# Reading an Antibody Interface on Ribosomal Protein bL12

The target is large ribosomal subunit protein bL12.

Target sequence: MSVTKEQVIEFISNMTVLELSQFIKELEEKFGVSAAAPAVGMMMAAPTAASAEAEAEEKTEFDVILKEAGANKIAVIKVVRALTGLGLKEAKDKVDGAPSTLKEGVSKEDAEEAKKQLTEAGATVEVK

Starting antibody Fv, the first reference: VH: EVQLVESGGGLVQPGGSLRLSCAASGFTITKYWMHWVRQAPGKGLEWVASIYPDDGETYYADSVKGRFTISADTSKNTAYLQMNSLRAEDTAVYYCAREGSGISSLANAVIYWGQGTLVTVSS VL: DIQMTQSPSSLSASVGDRVTITCRASQSIGSRLAWYQQKPGKAPKLLIYSASRLQSGVPSRFSGSRSGTDFTLTISSLQPEDFATYYCQQAYIGILTFGQGTKVEIK

Computed backbone of the complex, before any changes:
């Protein structure tokens, strides 16, 4: 079933300002455009009214830090290998040497996916 | 600047052997997955073999297992593909390829490709 | 073994058309999928990594998306230089799997 313009408008209308700011950034990345030129007034209004909320959500690249491996290092090593493709020795060194960086400069979606999988394996993970 | 330069392709008879080389420059191959990917004329991309030179971990496609051996010489910064018992269906352009760093956002993607070297297996 | 099923195998489109190519993984691969463009006689070129991240130097008309195990490459407004074959690819600990390819022809 195709998505109509009315359905898109309804979706956008139900967003909070924070959600809308995130959505606009995703669209900018997706279409490779900047909202700079037509938004001089919007940029001034956005910085004053929504700027604190928008600024809280403007980070686009994240690091995934393994803080602790937990009780099941073997399970964590398997997840690290799947996420990174590192060689077995190197993956073991990352897990044994926690806190260690597992991913650098990845998207929020990828960082949260990594955190989820590592946490399910028993690790303590920080996304920052 | 990163470069991968393949060499060693040529014409060989069925049952013959050939050794491909991939000379790398601009990076050290030690902690990257190095791949051989081939493409038969008019066909798609087929992964052949890979090596992680740091610990010598290797993998092979089923179509080449037992016949091909991937290796690396880190002192020469070069990966190799030894191809034995060659068959007509091994005829292809063979690309050397490097995967992104495991901790980067480019992990699991092939970033750099060589120009390819043609291997023709024909009587 | 993970299989990548890519469709369509070929398509024809006019300059300016929106083109969509799909790739389906036989099991979950997360966002570990890349898209490549290959022109005749040339090595493949990376377009998209991590399912949706645009590689540096790639025009913004290219985009990627994921829904579960279904992945899509979209060209929002096809240009004459986009005549090429496109491949999806996944990697799992040193093992690569490519889709069969999609040949895009421009009239």
């Amino acid at each position: 079933m195709s998505v109509t313009k009315e359905q898109v408008i309804e979706f956008i209308s139900n967003m909070t300002v924070l959600e809308l700011s995130q959505f606009i950034k995703e669209l900018e990345e997706k279409f490779g455009v900047s909202a700079a030129a037509p938004a001089v007034g919007m940029m001034m209004a956005a910085p004053t009214a929504a700027s604190a909320e928008a600024e809280a959500e403007e980070k686009t690249e994240f690091d995934v830090i393994l803080k602790e491996a937990g009780a099941n290092k073997i399970a964590v090593i398997k997840v690290v290998r799947a996420l990174t493709g590192l060689g077995l020795k190197e993956a073991k060194d990352k897990v044994d040497g926690a806190p260690s960086t597992l991913k650098e400069g990845v998207s929020k979606e990828d960082a949260e996916e990594a955190k989820k999988q590592l946490t399910e394996a028993g690790a303590t993970v920080e996304v920052k | 600047e990163v470069q991968l330069v393949e060499s060693g392709g040529g014409l060989v008879q069925p049952g013959g052997s050939l050794r491909l080389s991939c000379a790398a420059s601009g990076f050290t191959i030690t902690k990257y997955w190095m791949h051989w990917v081939r493409q038969a004329p008019g066909k798609g991309l087929e992964w052949v073999a890979s090596i992680y030179p740091d610990d010598g971990e290797t993998y092979y496609a089923d179509s080449v297992k037992g016949r091909f051996t991937i290796s690396a010489d880190t002192s020469k910064n070069t990966a190799y593909l030894q191809m034995n018992s060659l068959r007509a269906e091994d005829t292809a352009v063979y690309y050397c390829a490097r995967e992104g760093s495991g901790i980067s956002s480019l992990a699991n993607a092939v970033i750099y490709w060589g120009q390819g070297t043609l291997v023709t297996v024909s009587s | 073994d993970i299989q990548m099923t890519q469709s369509p195998s070929s398509l024809s489109a006019s300059v300016g058309d929106r083109v969509t190519i799909t790739c389906r993984a036989s099991q979950s691969i997360g966002s570990r999928l890349a898209w490549y463009q290959q022109k005749p006689g040339k090595a493949p070129k990376l377009l998209i990594y991590s399912a949706s991240r645009l590689q540096s130097g790639v025009p913004s008309r290219f985009s990627g998306s994921r829904s579960g195990t279904d992945f899509t490459l979209t060209i929002s407004s096809l240009q004459p230089e986009d005549f090429a074959t496109y491949y999806c690819q996944q990697a799992y600990i040193g093992i690569l799997t490519f889709g069969q390819g999609t040949k895009v022809e421009i009239k």

Every structure and every verdict on binding below comes from computed prediction, and none from a laboratory measurement. HC and LC mark the binder's heavy and light chains, unmarked residues belong to the target, and each chain is numbered sequentially.

## HC CDR3 and its neighbors along the target's Lys103–Val106 strand

HC Gly102 and HC Ser104, both in CDR3, each make a hydrogen bond from their own backbone to Lys103. What does HC G102L + S104K do?

Prediction: the pair is predicted to destabilize the complex strongly, so the reference stays. The edited loop has no reliably modelled position, so new contacts cannot be read. A likely reason is bulk: both new side chains are larger, at a place where the loop's backbone runs close to the target.

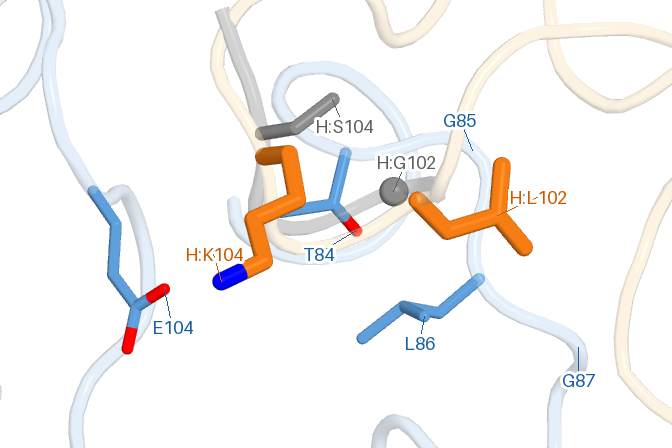
HC G102L + S104K laid onto the earlier design's pose, with old side chains gray, new ones orange and target residues Thr84, Gly85, Leu86, Gly87 and Glu104 blue. These views use one predicted model apiece and draw its polar contacts as dashes; some don't hold up in repeat predictions, and the text doesn't count them.

HC Ser104 bonds to Lys103 through its backbone, while LC Tyr92, in CDR3, rests against Ala82. How does HC S104D + LC Y92V fare?

Prediction: this design is predicted to destabilize the complex, and the reference is kept. HC Asp104 only grazes Lys103 and Glu104, LC Val92 finds no lasting partner, and the pose shifts, losing the backbone bond from HC Gly102 to Lys103. Val is smaller than Tyr and has no ring, which may be why the Ala82 contact disappears.

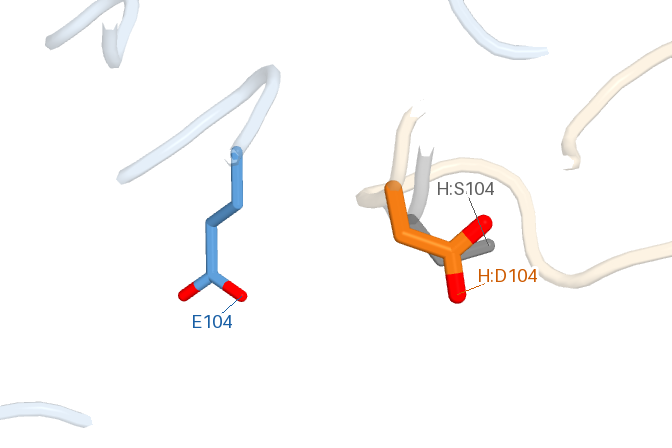
HC S104D, with the old binder laid onto the new pose, near target residue Glu104.

HC Gly102 still offers its backbone to Lys103, and LC Ser31, in CDR1, hydrogen-bonds to Asp110. What follows from HC G102R + LC S31N?

Prediction: the complex is predicted to be destabilized, and neither edit is carried forward. HC Arg102 now lies along Leu86, and LC Asn31 keeps the bond to Asp110. The pose moves: HC Trp33 meets Gly85, HC Ile103 meets Glu104, and HC Asn108 bonds to the backbone of Ala82, but the salt bridge from LC Arg53 to Glu61 is gone. Losing that pairing of opposite charges may outweigh the gains.

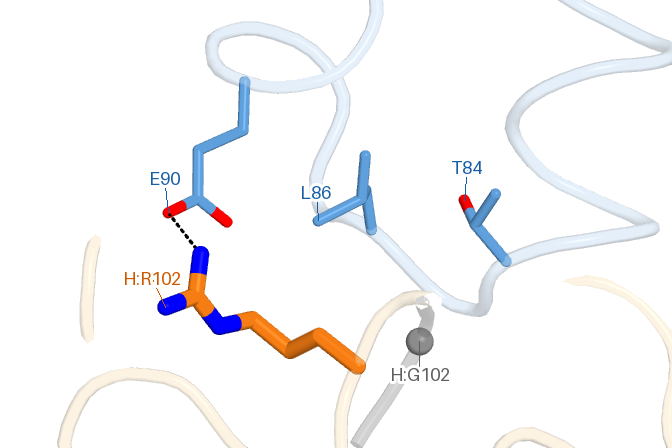
HC G102R, with the old binder laid onto the new pose, near target residues Thr84, Leu86 and Glu90.

HC Lys31, in CDR1, sits against Glu90, and HC Ser105, in CDR3, against Val106. Does HC K31R + S105P help or hurt?

Prediction: together the edits are predicted to stabilize the complex, and both enter the new reference. HC Arg31 stays on Glu90, preserving the positive charge there. HC Pro105 touches Gly105 instead of Val106 as the pose shifts. Pro is more rigid than Ser and may help hold the loop in shape, but the two edits are not separated.

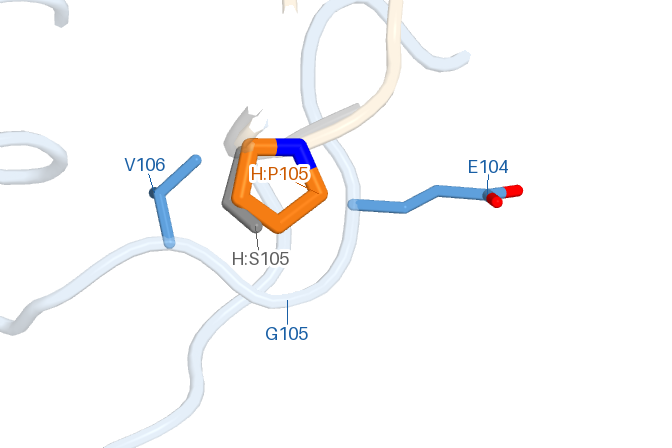
HC S105P near target residues Glu104, Gly105 and Val106.

HC Gly102 again bonds to Lys103 through its backbone, and LC Ile93, in CDR3, covers Arg81 and Ala82. What does HC G102S + LC I93R change?

Prediction: a strong destabilization of the complex is predicted, leaving the reference as it was. HC Ser102 pairs backbone to backbone with Gly85 and touches Leu86, while HC Ile103 reaches Leu86 and HC Pro105 reaches Val106. In exchange, HC Ser104 loses its bond to Lys103 and LC Arg66 its salt bridge with Glu109. LC Arg93 lies against Arg81, and this meeting of two positive charges is a probable cost.

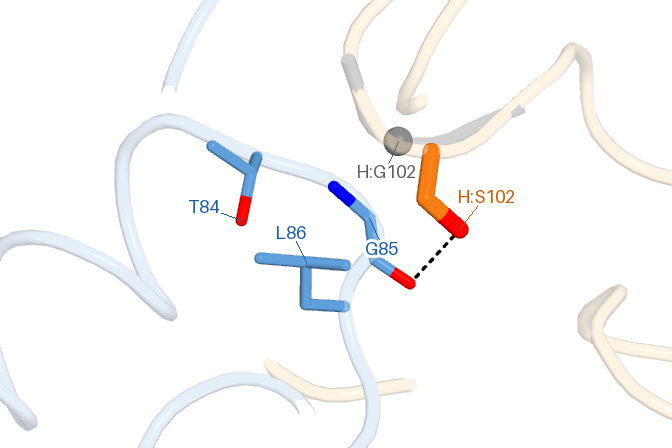
HC G102S near target residues Thr84, Gly85 and Leu86.

## HC CDR2 across the target's Arg81–Glu90 stretch

HC Glu57, in CDR2, forms a salt bridge with Arg81 and a side-chain hydrogen bond to the backbone of Leu88. LC Arg32, in CDR1, has faint contact with Ala82 and Leu83. What becomes of the complex with HC E57F + LC R32Y?

Prediction: it is predicted to be strongly destabilized, and the reference holds. Neither new side chain can be placed with confidence. Phe carries no charge, so it cannot replace the salt bridge to Arg81, which probably contributes to the result.

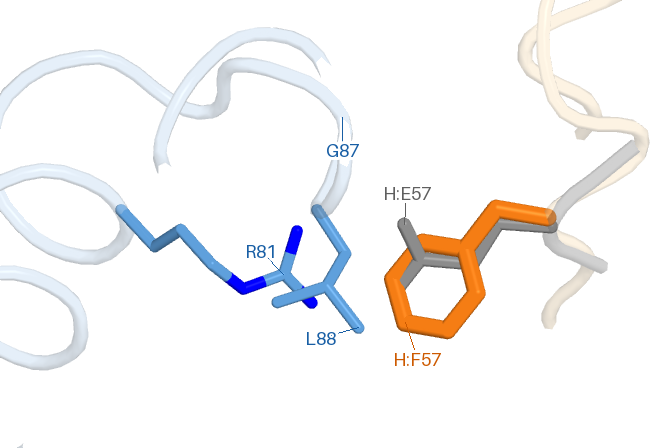
HC E57F laid onto the earlier design's pose, near target residues Arg81, Gly87 and Leu88.

HC Tyr52, in CDR2, lies on Gly87 and hydrogen-bonds to Glu90, and HC Pro105 rests on Gly105. Could HC Y52R + P105S do better, given that Arg can pair with Glu90?

Prediction: the design is predicted to destabilize the complex strongly, and the reference remains. HC Arg52 does form that salt bridge, bonds to the backbone of Gly85 and touches Leu86 and Gly87, while HC Ser105 makes only slight contact with Lys103 and Val106. But HC Arg31 leaves Glu90, and HC Asp55 loses its bonds to the backbones of Leu88 and Lys89. Two positive side chains may be competing for one Glu.

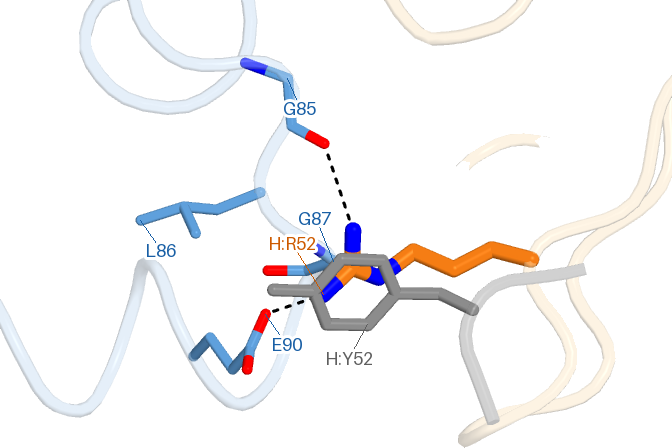
HC Y52R near target residues Gly85, Leu86, Gly87 and Glu90.

HC Tyr59, at the far end of CDR2, brushes Arg81, and LC Ile93 covers Arg81 and Ala82. What does HC Y59W + LC I93P do?

Prediction: strong destabilization of the complex is predicted, so nothing is carried forward. HC Trp59 has no lasting contact, while LC Pro93 keeps both of its neighbors. The pose shifts, LC Arg66 gains a salt bridge with Glu113, and HC Gly102 loses its backbone bond to Lys103. These changes do not clearly explain so large an effect.

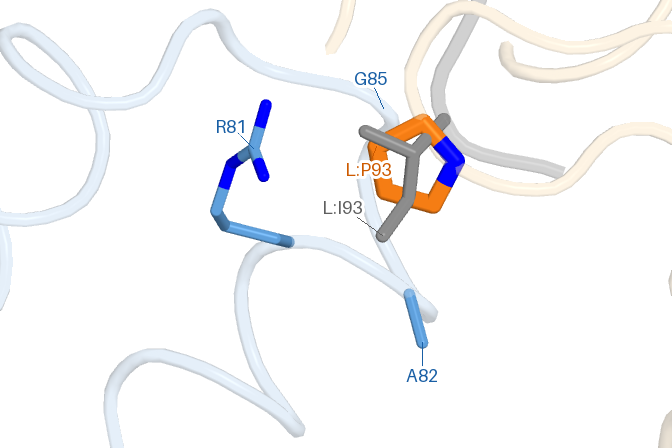
LC I93P near target residues Arg81, Ala82 and Gly85.

## The center of HC CDR3 and the surfaces beside it

Four positions change next. HC Tyr52 lies on Gly87 and bonds to Glu90; HC Glu99 touches nothing steadily; HC Ile103 covers Leu102 and Glu104 and pairs backbone to backbone with Glu104; HC Asn108 grazes Leu83, Thr84 and Gly85. What does HC Y52W + E99Q + I103M + N108H do?

Prediction: the set is predicted to stabilize the complex, and all four edits join the reference. HC Trp52 keeps its bond to Glu90 and spreads over Leu86, Gly87 and Glu90. HC Met103 keeps its backbone pairing and also reaches Thr101 and Lys103. HC His108 bonds to the backbone of Leu83, and HC Gln99 remains without contact. On the other side, HC Asp55 loses its backbone bonds and nears the like-charged Glu90, and LC Tyr92 leaves Ala82. Larger side chains covering more surface may explain the gain, though no single edit can claim it.

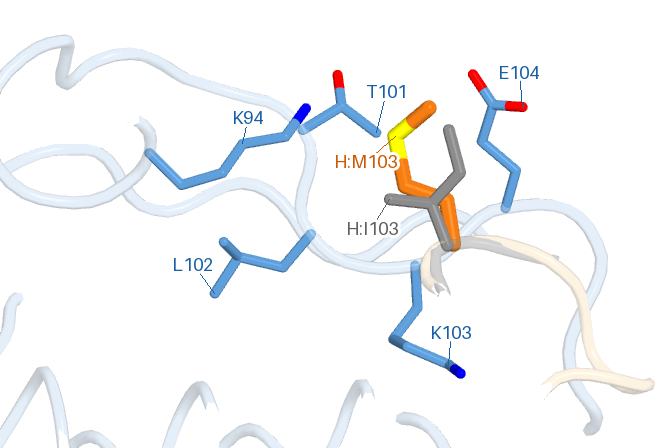
HC I103M near target residues Lys94, Thr101, Leu102, Lys103 and Glu104.

HC Pro105 sits on Gly105, and LC Ser31 bonds to Asp110. How does HC P105F + LC S31T turn out?

Prediction: the complex is predicted to be strongly destabilized, and the reference is unchanged. LC Thr31 keeps the Asp110 bond, but HC Phe105 merely skims Gly105. HC Asp55 gains a bond to the backbone of Lys89, while three contacts vanish: HC Gly102 with Lys103, HC Met103 with Leu102, and LC Arg53 with Glu61. The bulky Phe ring may disturb the loop around it.

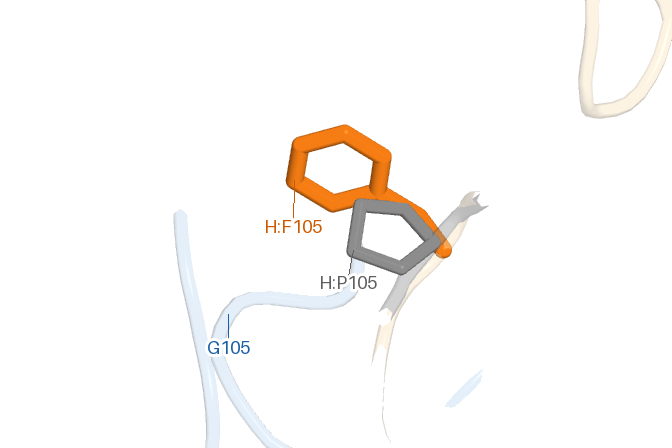
HC P105F, with the old binder laid onto the new pose, near target residue Gly105.

HC Glu57 holds Arg81 by a salt bridge and the backbone of Leu88 by a hydrogen bond, and HC Tyr59 now hydrogen-bonds to Arg81. If HC E57L + Y59E moves the acid two positions along, does it still serve?

Prediction: the swap is predicted to destabilize the complex, so the reference is retained. HC Leu57 settles on Gly87, and HC Glu59 finds no steady partner. HC Asp55 regains bonds to the backbones of Leu88 and Lys89, but HC Gly102 loses its bond to Lys103. The likely cost is that Arg81 has lost its partner of opposite charge.

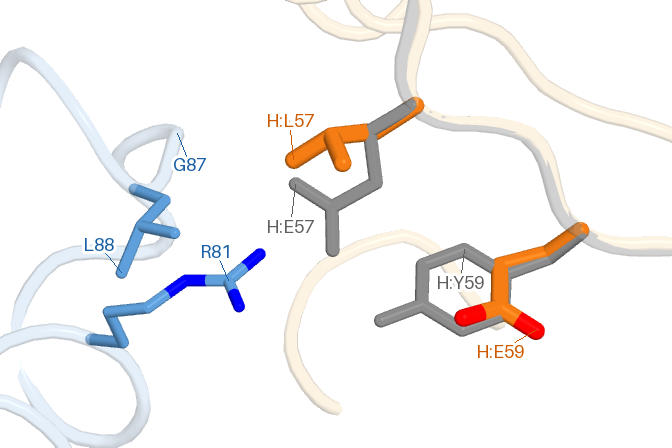
HC E57L + Y59E, with the old binder laid onto the new pose, near target residues Arg81, Gly87 and Leu88.

HC Met103 covers Thr101, Leu102, Lys103 and Glu104 and pairs with the backbone of Glu104, while LC Ile93 lies on Arg81. What does HC M103V + LC I93K do?

Prediction: this design is predicted to destabilize the complex strongly and is set aside. No trustworthy placement exists for either new residue. Val is shorter than Met and probably covers less of the strand, but the contribution of LC Lys93 cannot be separated.

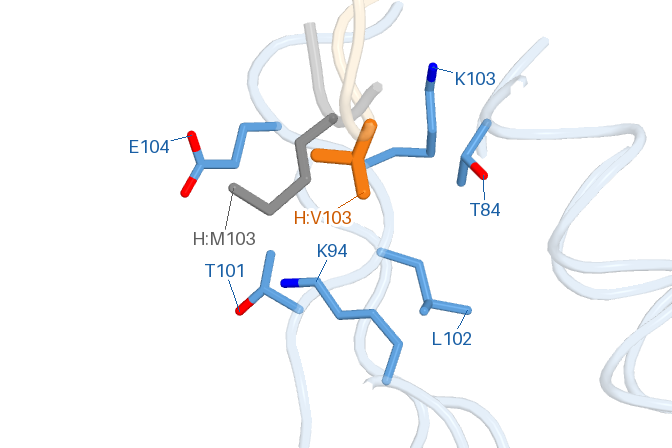
HC M103V laid onto the earlier design's pose, near target residues Thr84, Lys94, Thr101, Leu102, Lys103 and Glu104.

## The outer contacts: HC CDR1 and the light chain

HC Arg31 lies against Glu90 and forms a salt bridge with it. LC Arg53, in CDR2, forms one with Glu61 and also bonds to the backbone of Gly105. What happens with HC R31P + LC R53Y?

Prediction: the complex is predicted to be destabilized, and the reference stands. HC Pro31 has no steady contact, while LC Tyr53 hydrogen-bonds to both the backbone and the side chain of Ser107. Those new bonds may not repay the loss of two positive charges facing acidic residues.

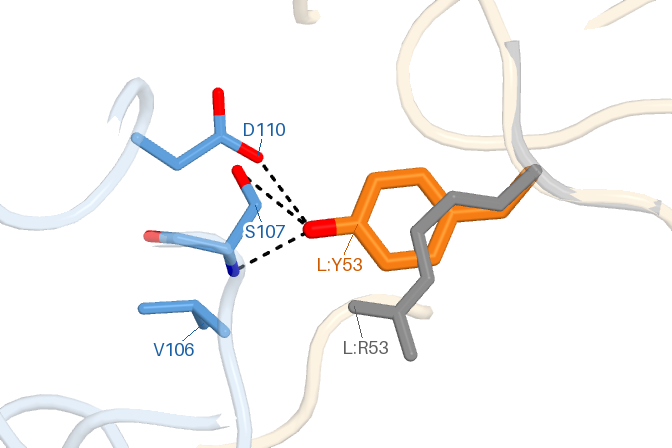
LC R53Y, with the old binder laid onto the new pose, near target residues Val106, Ser107 and Asp110.

HC Asp55 sits near the like-charged Glu90, HC Ser104 bonds to Lys103 through its backbone, LC Tyr92 grazes Ala82, and LC Ile93 lies on Arg81. Does HC D55N + S104T + LC Y92G + I93V relieve the strain?

Prediction: on the contrary, the complex is predicted to be strongly destabilized, and all four edits are dropped. None of the new residues has a dependable position. Both light-chain edits shrink the side chain, which plausibly leaves less surface covered, but the four effects cannot be told apart.

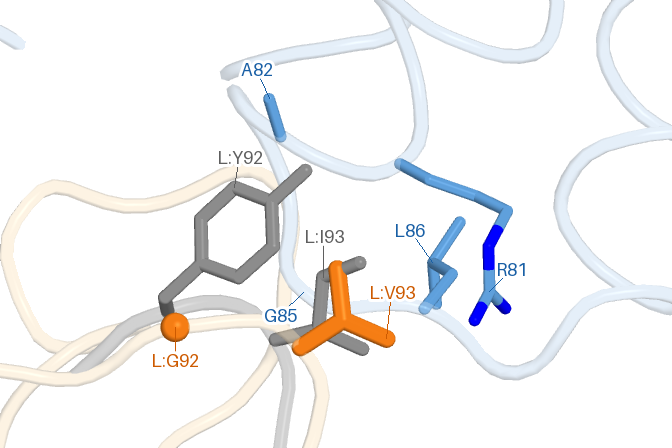
LC Y92G + I93V laid onto the earlier design's pose, near target residues Arg81, Ala82, Gly85 and Leu86.

## HC CDR2, CDR3 and CDR1 between Leu83 and Glu90

HC Trp52 covers Leu86, Gly87 and Glu90 and bonds to Glu90, and HC His108 bonds to the backbone of Leu83. What does HC W52Y + H108R do?

Prediction: strong destabilization is predicted for the complex, and the reference is untouched. HC Tyr52 keeps Gly87 and the bond to Glu90 but loses Leu86. HC Arg108 bonds to the backbones of both Ala82 and Leu83. HC Asp55 moves from Glu90 to the backbone of Leu88, while HC Gly102 and HC Ser104 both lose their bonds to Lys103. The smaller aromatic surface of Tyr is one likely cost.

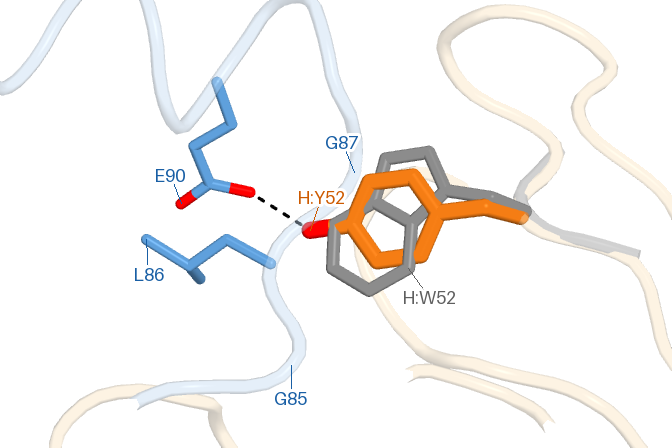
HC W52Y near target residues Gly85, Leu86, Gly87 and Glu90.

Suppose HC Trp52 and HC His108, with the same contacts as before, both return to their starting residues. What does HC W52Y + H108N do?

Prediction: this too is predicted to destabilize the complex strongly, and the reference persists. HC Tyr52 holds Gly87 and Glu90 but again misses Leu86, and HC Asn108 bonds to the backbone of Ala82. HC Ala107 gains Thr84, and LC Arg32 gains Ala82 and Gln117. HC Tyr59 loses Arg81, HC Gly102 loses Lys103, and HC Asp55 moves away from Glu90. The lost Leu86 contact again fits the outcome, without isolating position 52.

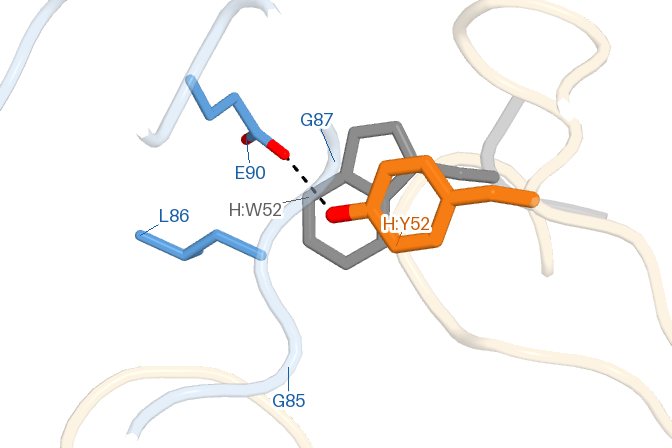
HC W52Y near target residues Gly85, Leu86, Gly87 and Glu90.

HC Arg31 touches Glu90 and forms a salt bridge with it, while HC Ser101, in CDR3, has no steady contact. What does HC R31K + S101D do?

Prediction: the pair is predicted to stabilize the complex, and both edits are carried forward. HC Lys31 keeps the contact and the salt bridge, and HC Asp101 still touches nothing steadily. HC Asp55 leaves Glu90 and bonds to the backbone of Lys89, but HC Trp52 loses its bond to Glu90 and LC Ser31 its bond to Asp110. The contacts do not clearly explain the gain.

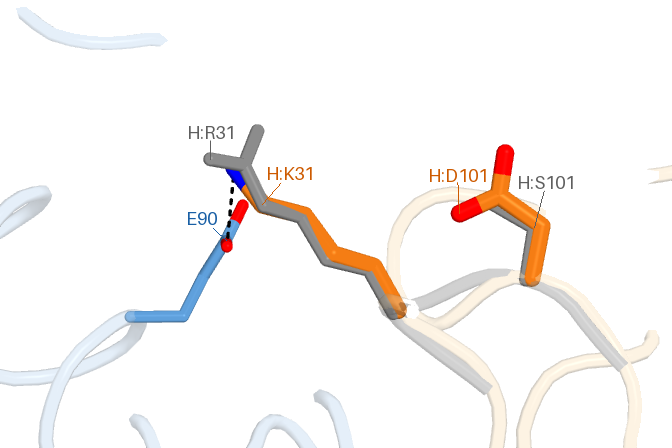
HC R31K + S101D, with the old binder laid onto the new pose, near target residue Glu90.

## The final design

The last reference is the best design overall, predicted to be strongly stabilized relative to the start. It carries HC Y52W + E99Q + S101D + I103M + S105P + N108H, with HC Lys31 back to its starting identity.

Final design: VH: EVQLVESGGGLVQPGGSLRLSCAASGFTITKYWMHWVRQAPGKGLEWVASIWPDDGETYYADSVKGRFTISADTSKNTAYLQMNSLRAEDTAVYYCARQGDGMSPLAHAVIYWGQGTLVTVSS VL: DIQMTQSPSSLSASVGDRVTITCRASQSIGSRLAWYQQKPGKAPKLLIYSASRLQSGVPSRFSGSRSGTDFTLTISSLQPEDFATYYCQQAYIGILTFGQGTKVEIK

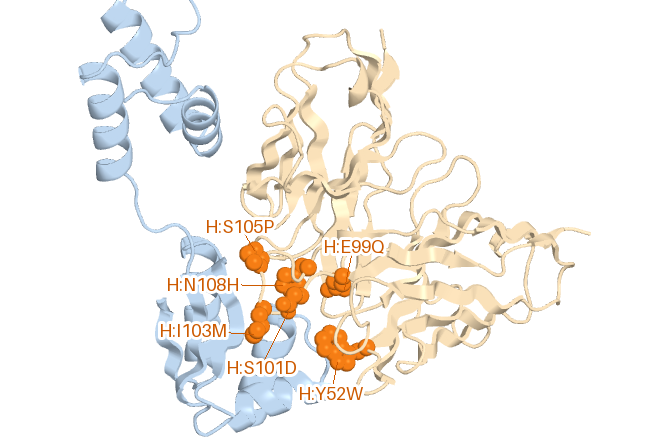
The whole final complex, with the target pale blue, the binder pale orange and the side chains that differ from the start shown as orange spheres.

## What bL12 wants from a binder

Most edits came in combination, so these lessons describe what the predictions favor, not proven effects of single residues.

Along the Lys103–Val106 strand, they favor a compact HC CDR3: Gly at 102 and Ser at 104, whose backbones bond to Lys103, and Pro at 105. Every larger residue tried at 102 or 104 belongs to a design predicted to be worse. Position 103 favors a long, nonpolar side chain such as Met.

Around Arg81–Glu90, charge matters. HC 57 favors Glu, facing Arg81, and HC 31 favors Lys or Arg, facing Glu90. HC 52 favors a broad aromatic, with Trp reaching Leu86. Tyr at HC 59 and His at HC 108 are also favored, though less clearly.

On the light chain, LC 53 favors Arg, near Glu61, and LC 93 favors Ile. Arg, Lys, Pro and Val at LC 93 all appear in strongly disfavored designs. The LC 31 bond to Asp110 seems dispensable, since it survives in disfavored designs and is absent from the final one.

What to avoid, then, is bulk where the CDR3 backbone meets the strand, positive charge facing Arg81, and neutral residues in place of the charges that face Arg81, Glu90 and Glu61. A new contact alone is a poor guide: several disfavored designs gain contacts while losing established ones.